# Editing a minibinder against ribonuclease P protein

The target is the ribonuclease P protein component from Candidatus Saccharibacteria.

Target sequence: MISQQYRFHGHASVRYVLNKGKQARSKELSLKCAGNQRRRTSRMAVVVSKKVLKHAVDRNRTRRRIYEQLRLRLDKFRQVVDLVVIVYQPIDQLSPGQLGEQLDKLLVKLDVIS

Starting binder sequence: EEEEEDEEYEEILIDALKELFEDAKEEGDEDAYEEVLFPVSLFSGNSPEFMELLEKFIEEFEEQ

All structures and effects on binding are computed from predictions of the interface, and none is measured.

## E34D and L42M

In the binder's second helix, Glu34 makes no lasting target contact, while Leu42 rests against target Lys32, Asp82 and Val84. If the binder undergoes E34D and L42M, its complex with the target is predicted to form about as readily. Asp34 gains a salt bridge to target Arg43, and Met42 reaches further, to target Cys33 and Ala34. These additions bring no clear benefit here, and the starting design remains the current lead.

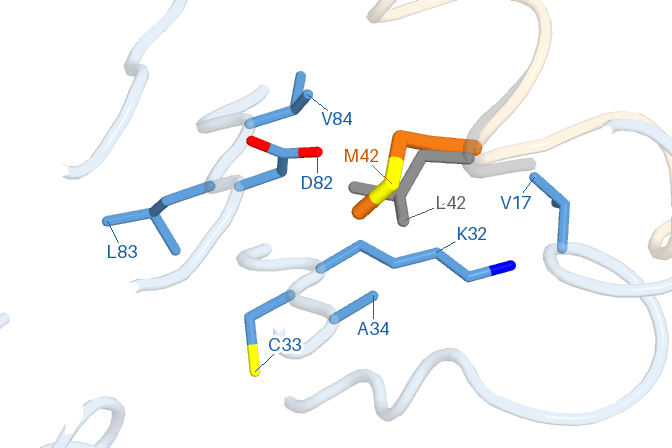
L42M near target Lys32, Cys33, Ala34, Asp82 and Val84, with the old side chain gray, the new one orange and target residues blue. Dashes in these pictures mark polar contacts in a single prediction; a bond that most other predictions lack is treated as absent in the text.

## L13I, A16I and N46D

Binder Leu13 and Ala16, in the first helix, touch target Ile86 and Ser49 respectively, and binder Asn46 hydrogen-bonds to target Lys32. The computed call for L13I, A16I and N46D is that binding is up. Both isoleucines meet target Ile86, and Asp46 forms a salt bridge with Lys32. Better nonpolar coverage and charge pairing may each contribute. This design becomes the current lead.

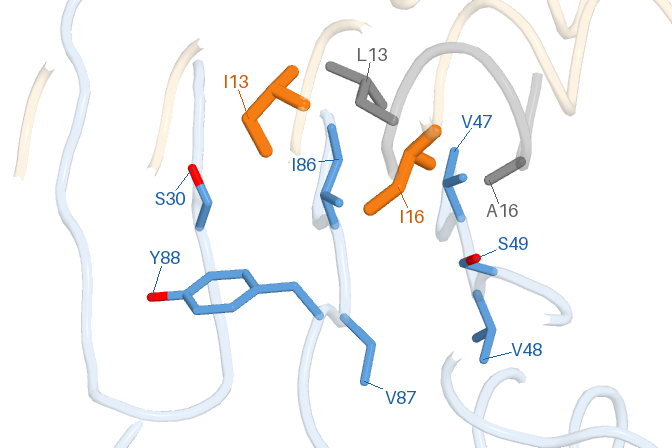
A16I and L13I near target Val47, Ser49, Ile86 and Tyr88.

## Y9F, F38D, F43M and F61H

Binder Tyr9 lies against target Arg25 and Tyr88. Binder Phe38 covers a patch including target Ala45, Asp82 and Val84, Phe43 meets target Lys32 and Ile86, and Phe61 touches the binder's own Phe8. For this variant, the predicted strength of binding shrinks sharply, and no reliable placement emerges. F38D is a plausible cause, since it replaces a ring with a negative charge near target Asp82. The edits are discarded.

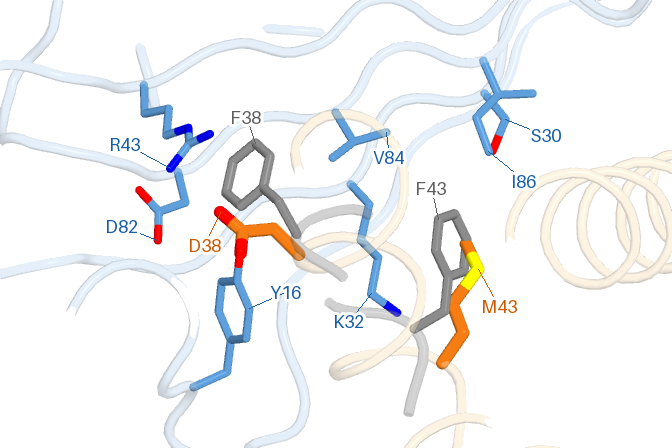
F38D and F43M, overlaid on the earlier pose, near target Lys32, Arg43, Asp82, Val84 and Ile86.

## E4P, E5M, P39V and L42M

In the binder's N-terminal loop, Glu4 has no stable partner and Glu5 grazes target Arg25. Binder Pro39 and Leu42 both contact target Val84. When introduced together, these edits are predicted to improve binding. The binder shifts: Pro4 meets target Tyr88, Met5 still grazes Arg25, Val39 adds target Val47, and Met42 extends to target Cys33 and Ala34. Replacing a helical proline with valine may help both the helix and its nonpolar fit, though no edit is isolated. This design becomes the current lead.

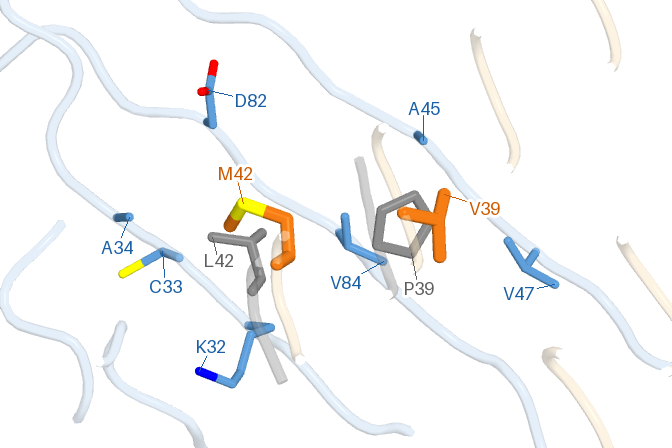
L42M and P39V near target Lys32, Cys33, Ala34, Val47 and Val84.

## Y9L, E19L, F43K and F61A

Binder Tyr9 touches target Arg25 and hydrogen-bonds to Ser30, while binder Glu19 hydrogen-bonds to target Ser49 and the Lys50 backbone. Binder Phe43 meets target Lys32 and Ile86, and Phe61 has no regular target partner. With these edits, the complex is expected to form far less readily. The binder cannot be placed with confidence, perhaps because interface rings are lost and Lys43 brings a like charge toward target Lys32. The current lead stands.

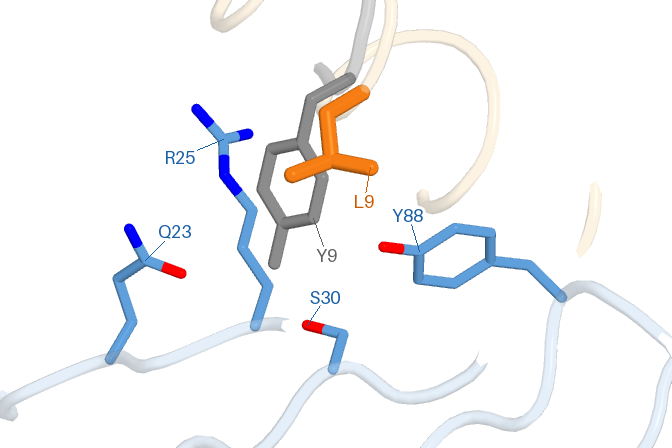
Y9L, overlaid on the earlier pose, near target Gln23, Arg25, Ser30 and Tyr88.

## E19A, L20F, E30R and M51R

Binder Glu19 bonds to target Ser49 and Lys50, and Leu20 touches target Val47. Binder Glu30 lacks a stable partner, and Met51 brushes target Val17. Here the computed call is that binding is roughly flat. Ala19 gives up the hydrogen bonds, Phe20 keeps the Val47 contact, and neither arginine engages firmly. Binder Glu26 gains a salt bridge to target Lys50, which may compensate. Glu19 thus appears dispensable in this setting, but the edits are not kept.

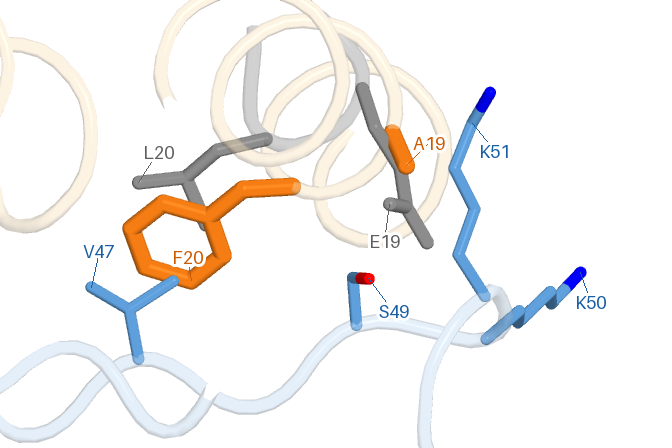
E19A and L20F near target Val47, Ser49, Lys50 and Lys51.

## I16F, E19W and F38Y

Binder Ile16 sits against target Ser49, Ile86 and Tyr88, with Glu19 at target Ser49 and Lys50. Binder Phe38 covers target Arg43, Ala45, Asp82 and Val84. For this variant, modelled binding strength falls steeply, leaving no trustworthy pose. Every replacement is larger, so crowding is a reasonable inference, and the hydroxyl of Tyr38 could be costly to bury. The current lead is unchanged.

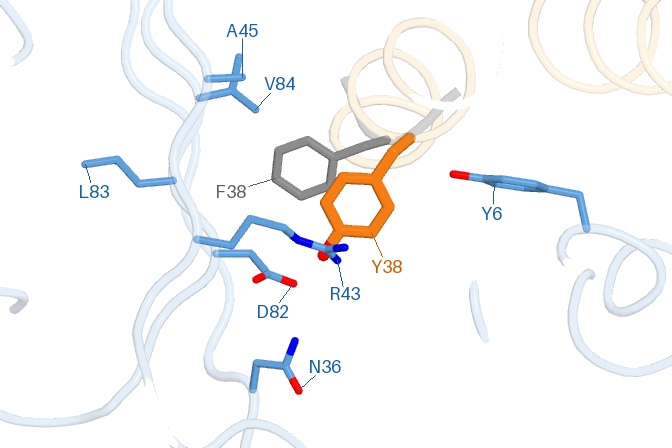
F38Y, overlaid on the earlier pose, near target Arg43, Ala45, Asp82 and Val84.

## Y9F and G45K

Binder Tyr9 contacts target Arg25 and hydrogen-bonds to Ser30, and binder Gly45 only skims target Val17 and Lys20. In this binder, Y9F and G45K are predicted to improve binding. The pose shifts, with Phe9 against target Arg25, Ser30 and Tyr88, and Lys45 against target Leu18. The hydroxyl at position 9 seems unnecessary, while lysine offers more contact surface and favors a helix more than glycine does. This design becomes the current lead.

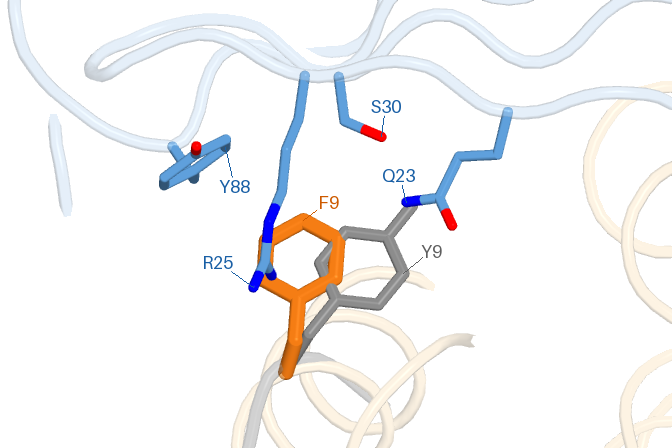
Y9F near target Gln23, Arg25, Ser30 and Tyr88.

## E3V, E19Q and E35M

Binder Glu3 and Glu35 form salt bridges with target Lys109 and Arg63 respectively, and binder Glu19 hydrogen-bonds to target Ser49 and Lys50. If the binder takes these edits, the complex is predicted to form much less readily. Val3 loses contact, Gln19 retains only its touch on Lys50, and Met35 rests on target Ala45. Since an earlier design tolerates E19A, the lost salt bridges are the likelier explanation. The edits are dropped.

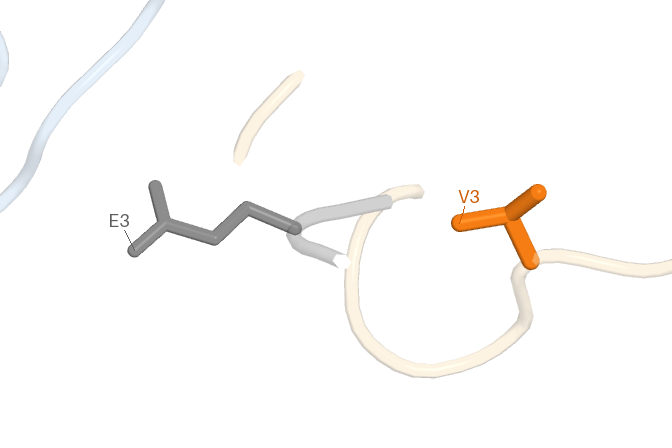
E3V, with the old binder overlaid on the new pose and no target residue close enough to draw.

## E1D, V39N and F61Y

Binder Val39 contacts target Val47 and Val84, whereas Glu1 and Phe61 have no persistent target partners. The computed call for these edits is that binding is far down, with no dependable placement. Asn39 would press a polar amide against the target valines, a likely penalty, although the other edits may contribute. The current lead is retained.

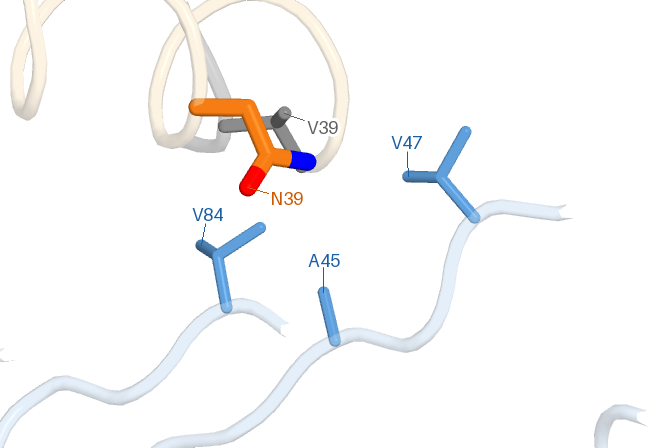
V39N, overlaid on the earlier pose, near target Ala45, Val47 and Val84.

## D23Q and F38D

Binder Asp23 forms a salt bridge with target Lys50, and binder Phe38 lies across target Arg43, Met44, Ala45, Asp82 and Val84. For this variant, the expected strength of binding shrinks greatly, and its position on the target is unresolved. This repeats the earlier result with F38D, suggesting that a carboxylate suits the patch poorly, though losing the Lys50 bridge may also matter. Neither edit is kept.

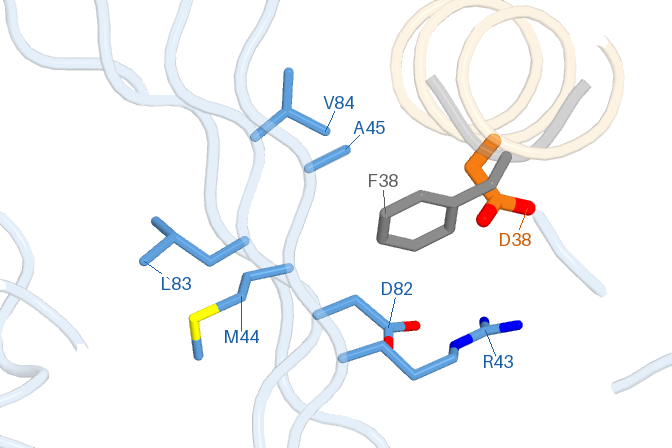
F38D, overlaid on the earlier pose, near target Arg43, Met44, Ala45, Asp82 and Val84.

## E1G, E2G and L54F

Binder Glu1 and Glu2, at the N-terminus, and Leu54, in the third helix, make no sustained target contacts. When introduced here, these edits improve predicted binding. Gly2 forms a backbone hydrogen bond with target Lys109, Gly1 grazes target Lys22 and Lys109, and binder Met5 gains target Gln23. Glycine's flexibility may let the loop settle closer. Phe54 shows no regular target contact, so its role is unclear. This design becomes the current lead.

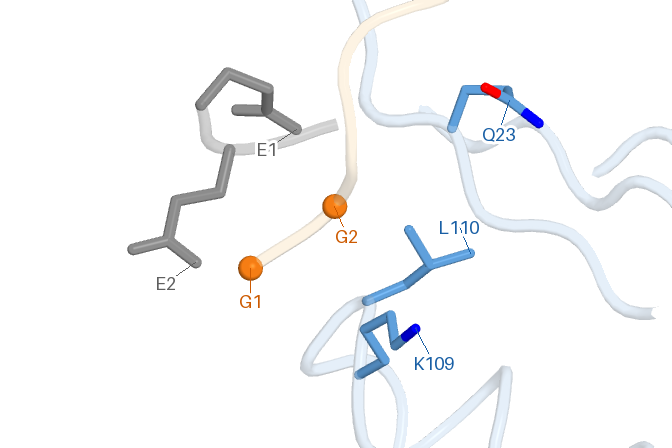
E2G and E1G near target Gln23, Lys109 and Leu110, with the old binder overlaid on the new pose.

## E30D, M42F and D46G

Binder Glu30 has no lasting partner, Met42 fits against target Lys32, Cys33, Asp82 and Val84, and binder Asp46 pairs with Lys32. With these edits, the complex is expected to form far less readily, and no convincing pose is found. A rigid ring may not fit where leucine and methionine do, while Gly46 removes a salt bridge and could loosen the helix. The current lead stays.

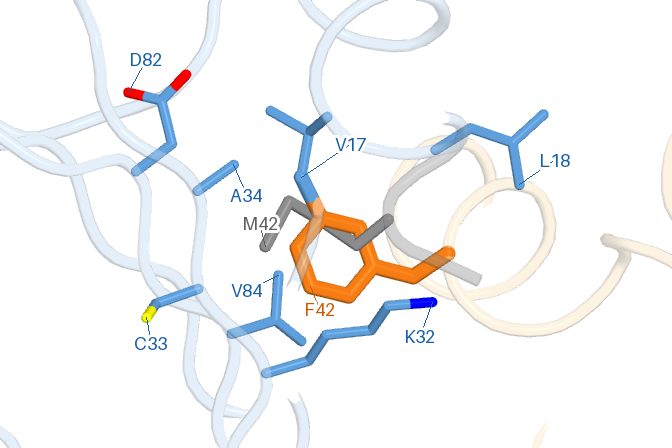
M42F near target Lys32, Cys33, Ala34, Asp82 and Val84.

## E3T, D15Q, E34W and E35Y

Binder Glu3 pairs with target Lys109 and hydrogen-bonds to the backbones of target Gln23 and Arg25. Binder Asp15 brushes target Lys51, Glu34 is unengaged, and Glu35 touches target Ala45. The computed call is that binding is sharply down. Thr3 keeps only the Gln23 bond, and Gln15 makes no stable contact. Trp34 reaches target Arg7, Gly10 and Val14, and Tyr35 bonds to the target's Val46 backbone. These gains apparently cannot offset the losses, possibly those at position 3, and the edits are discarded.

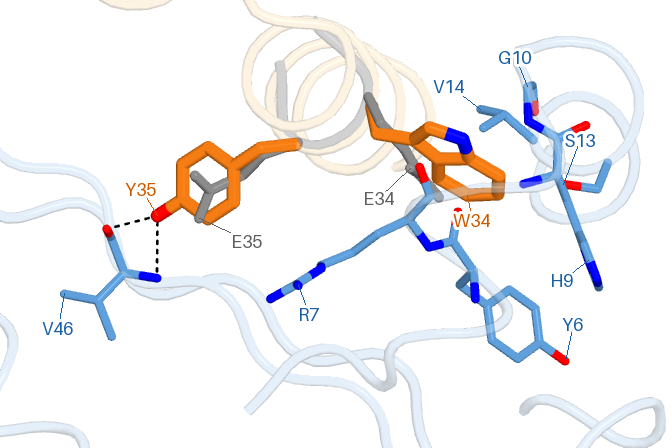
E34W and E35Y near target Arg7, Gly10, Val14 and Val46.

## E3Q, I13D and E30K

Binder Glu3 engages target Gln23, Ala24, Arg25 and Lys109, binder Ile13 contacts target Ile86, and binder Glu30 has no fixed partner. For this variant, predicted binding strength drops heavily, without a credible placement. Gln3 cannot form the salt bridge, and Asp13 would put a charge against nonpolar Ile86; either could be responsible. The current lead holds.

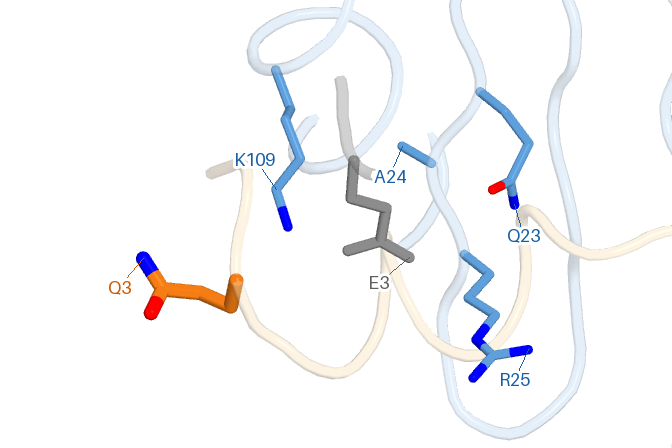
E3Q, overlaid on the earlier pose, near target Gln23, Ala24, Arg25 and Lys109.

## E11R, D31R and E34D

Binder Glu11, in the first helix, and Asp31 and Glu34, in the second, all lack consistent target contacts. Introduced together, these edits are predicted to improve binding. Asp34 hydrogen-bonds to target Tyr16 and forms a salt bridge with Arg43. Binder Ile58 and Phe61 gain target Ala12, although Gly2 loses its backbone bond. Neither arginine engages the target. Because E34D brings no clear gain in the first design, any benefit from it probably depends on context. This design becomes the current lead.

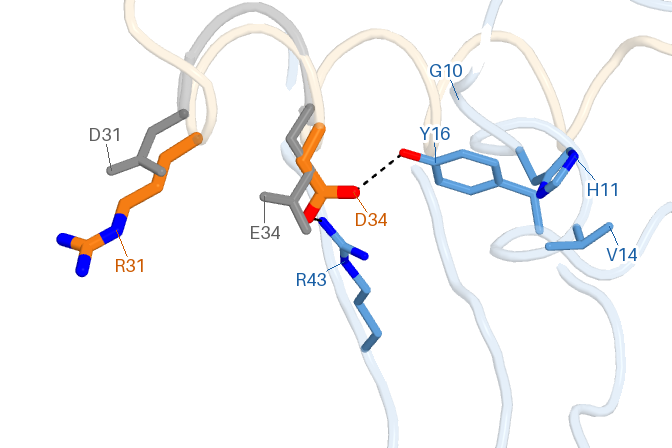
E34D and D31R near target His11, Val14, Tyr16 and Arg43.

## F38M, M42I and E55R

Binder Phe38 contacts target Tyr16, Arg43, Ala45, Asp82 and Val84, binder Met42 lies against target Lys32, Cys33, Asp82 and Val84, and binder Glu55 is unengaged. If the binder undergoes these edits, the complex is predicted to form much less readily, and the pose becomes uncertain. Both interface replacements are nonpolar, suggesting that shape matters: methionine lacks a flat ring, and isoleucine branches near the backbone. The edits are not kept.

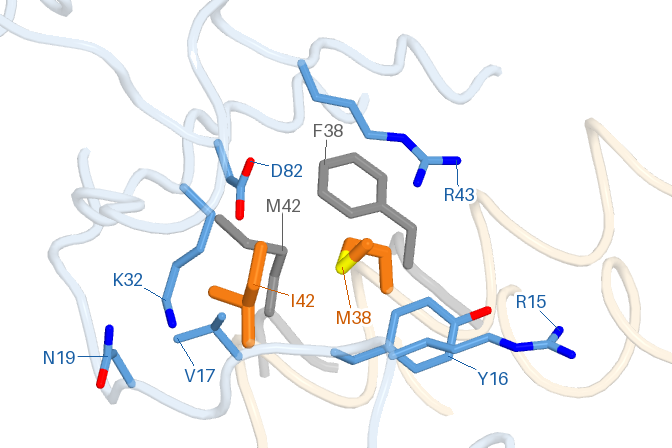
M42I and F38M, overlaid on the earlier pose, near target Tyr16, Lys32, Arg43 and Asp82.

## The resulting design

The best design is the lead reached with E11R, D31R and E34D. Its interface is confidently modelled, and its predicted binding is far better than that of the starting design.

Final binder sequence: GGEPMDEEFERIIIDILKELFEDAKEEGDERAYDEVLFVVSMFSKDSPEFMELFEKFIEEFEEQ

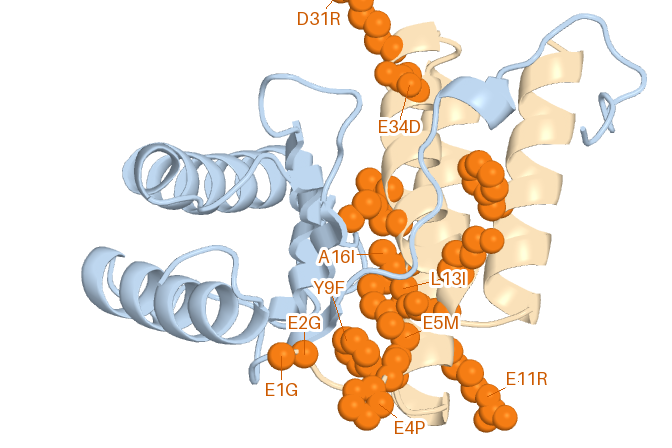
The whole final complex, with the target pale blue, the binder pale orange and side chains that differ from the start as orange spheres.

## What the predictions favor

The predictions favor nonpolar coverage of the target's strand residues Ala45, Val47, Val84 and Ile86. The binder supplies phenylalanines at 38 and 43, valine at 39, methionine at 42, isoleucine at 13 and leucine at 20. Beside these, binder Ile16 meets target Ser49, and Phe9 lies against target Arg25 and Tyr88. Binder Phe54, Ile58 and Phe61 extend the interface over target Ala12, Tyr16 and Leu18.

Around this core, acidic side chains suit the target's basic residues: binder Glu3 pairs with Lys109, Asp6 with Arg25, Asp23 with Lys50, Asp34 with Arg43 and Asp46 with Lys32. Binder position 19 appears more forgiving, tolerating alanine in one design.

The predictions argue against polar or charged residues at binder positions 13, 39 and 43, and against ringed or beta-branched residues at 42. Every design replacing Glu3, Glu35, Phe38 or Phe61 fares far worse. All designs combine edits, however, so these preferences remain inferences about individual positions.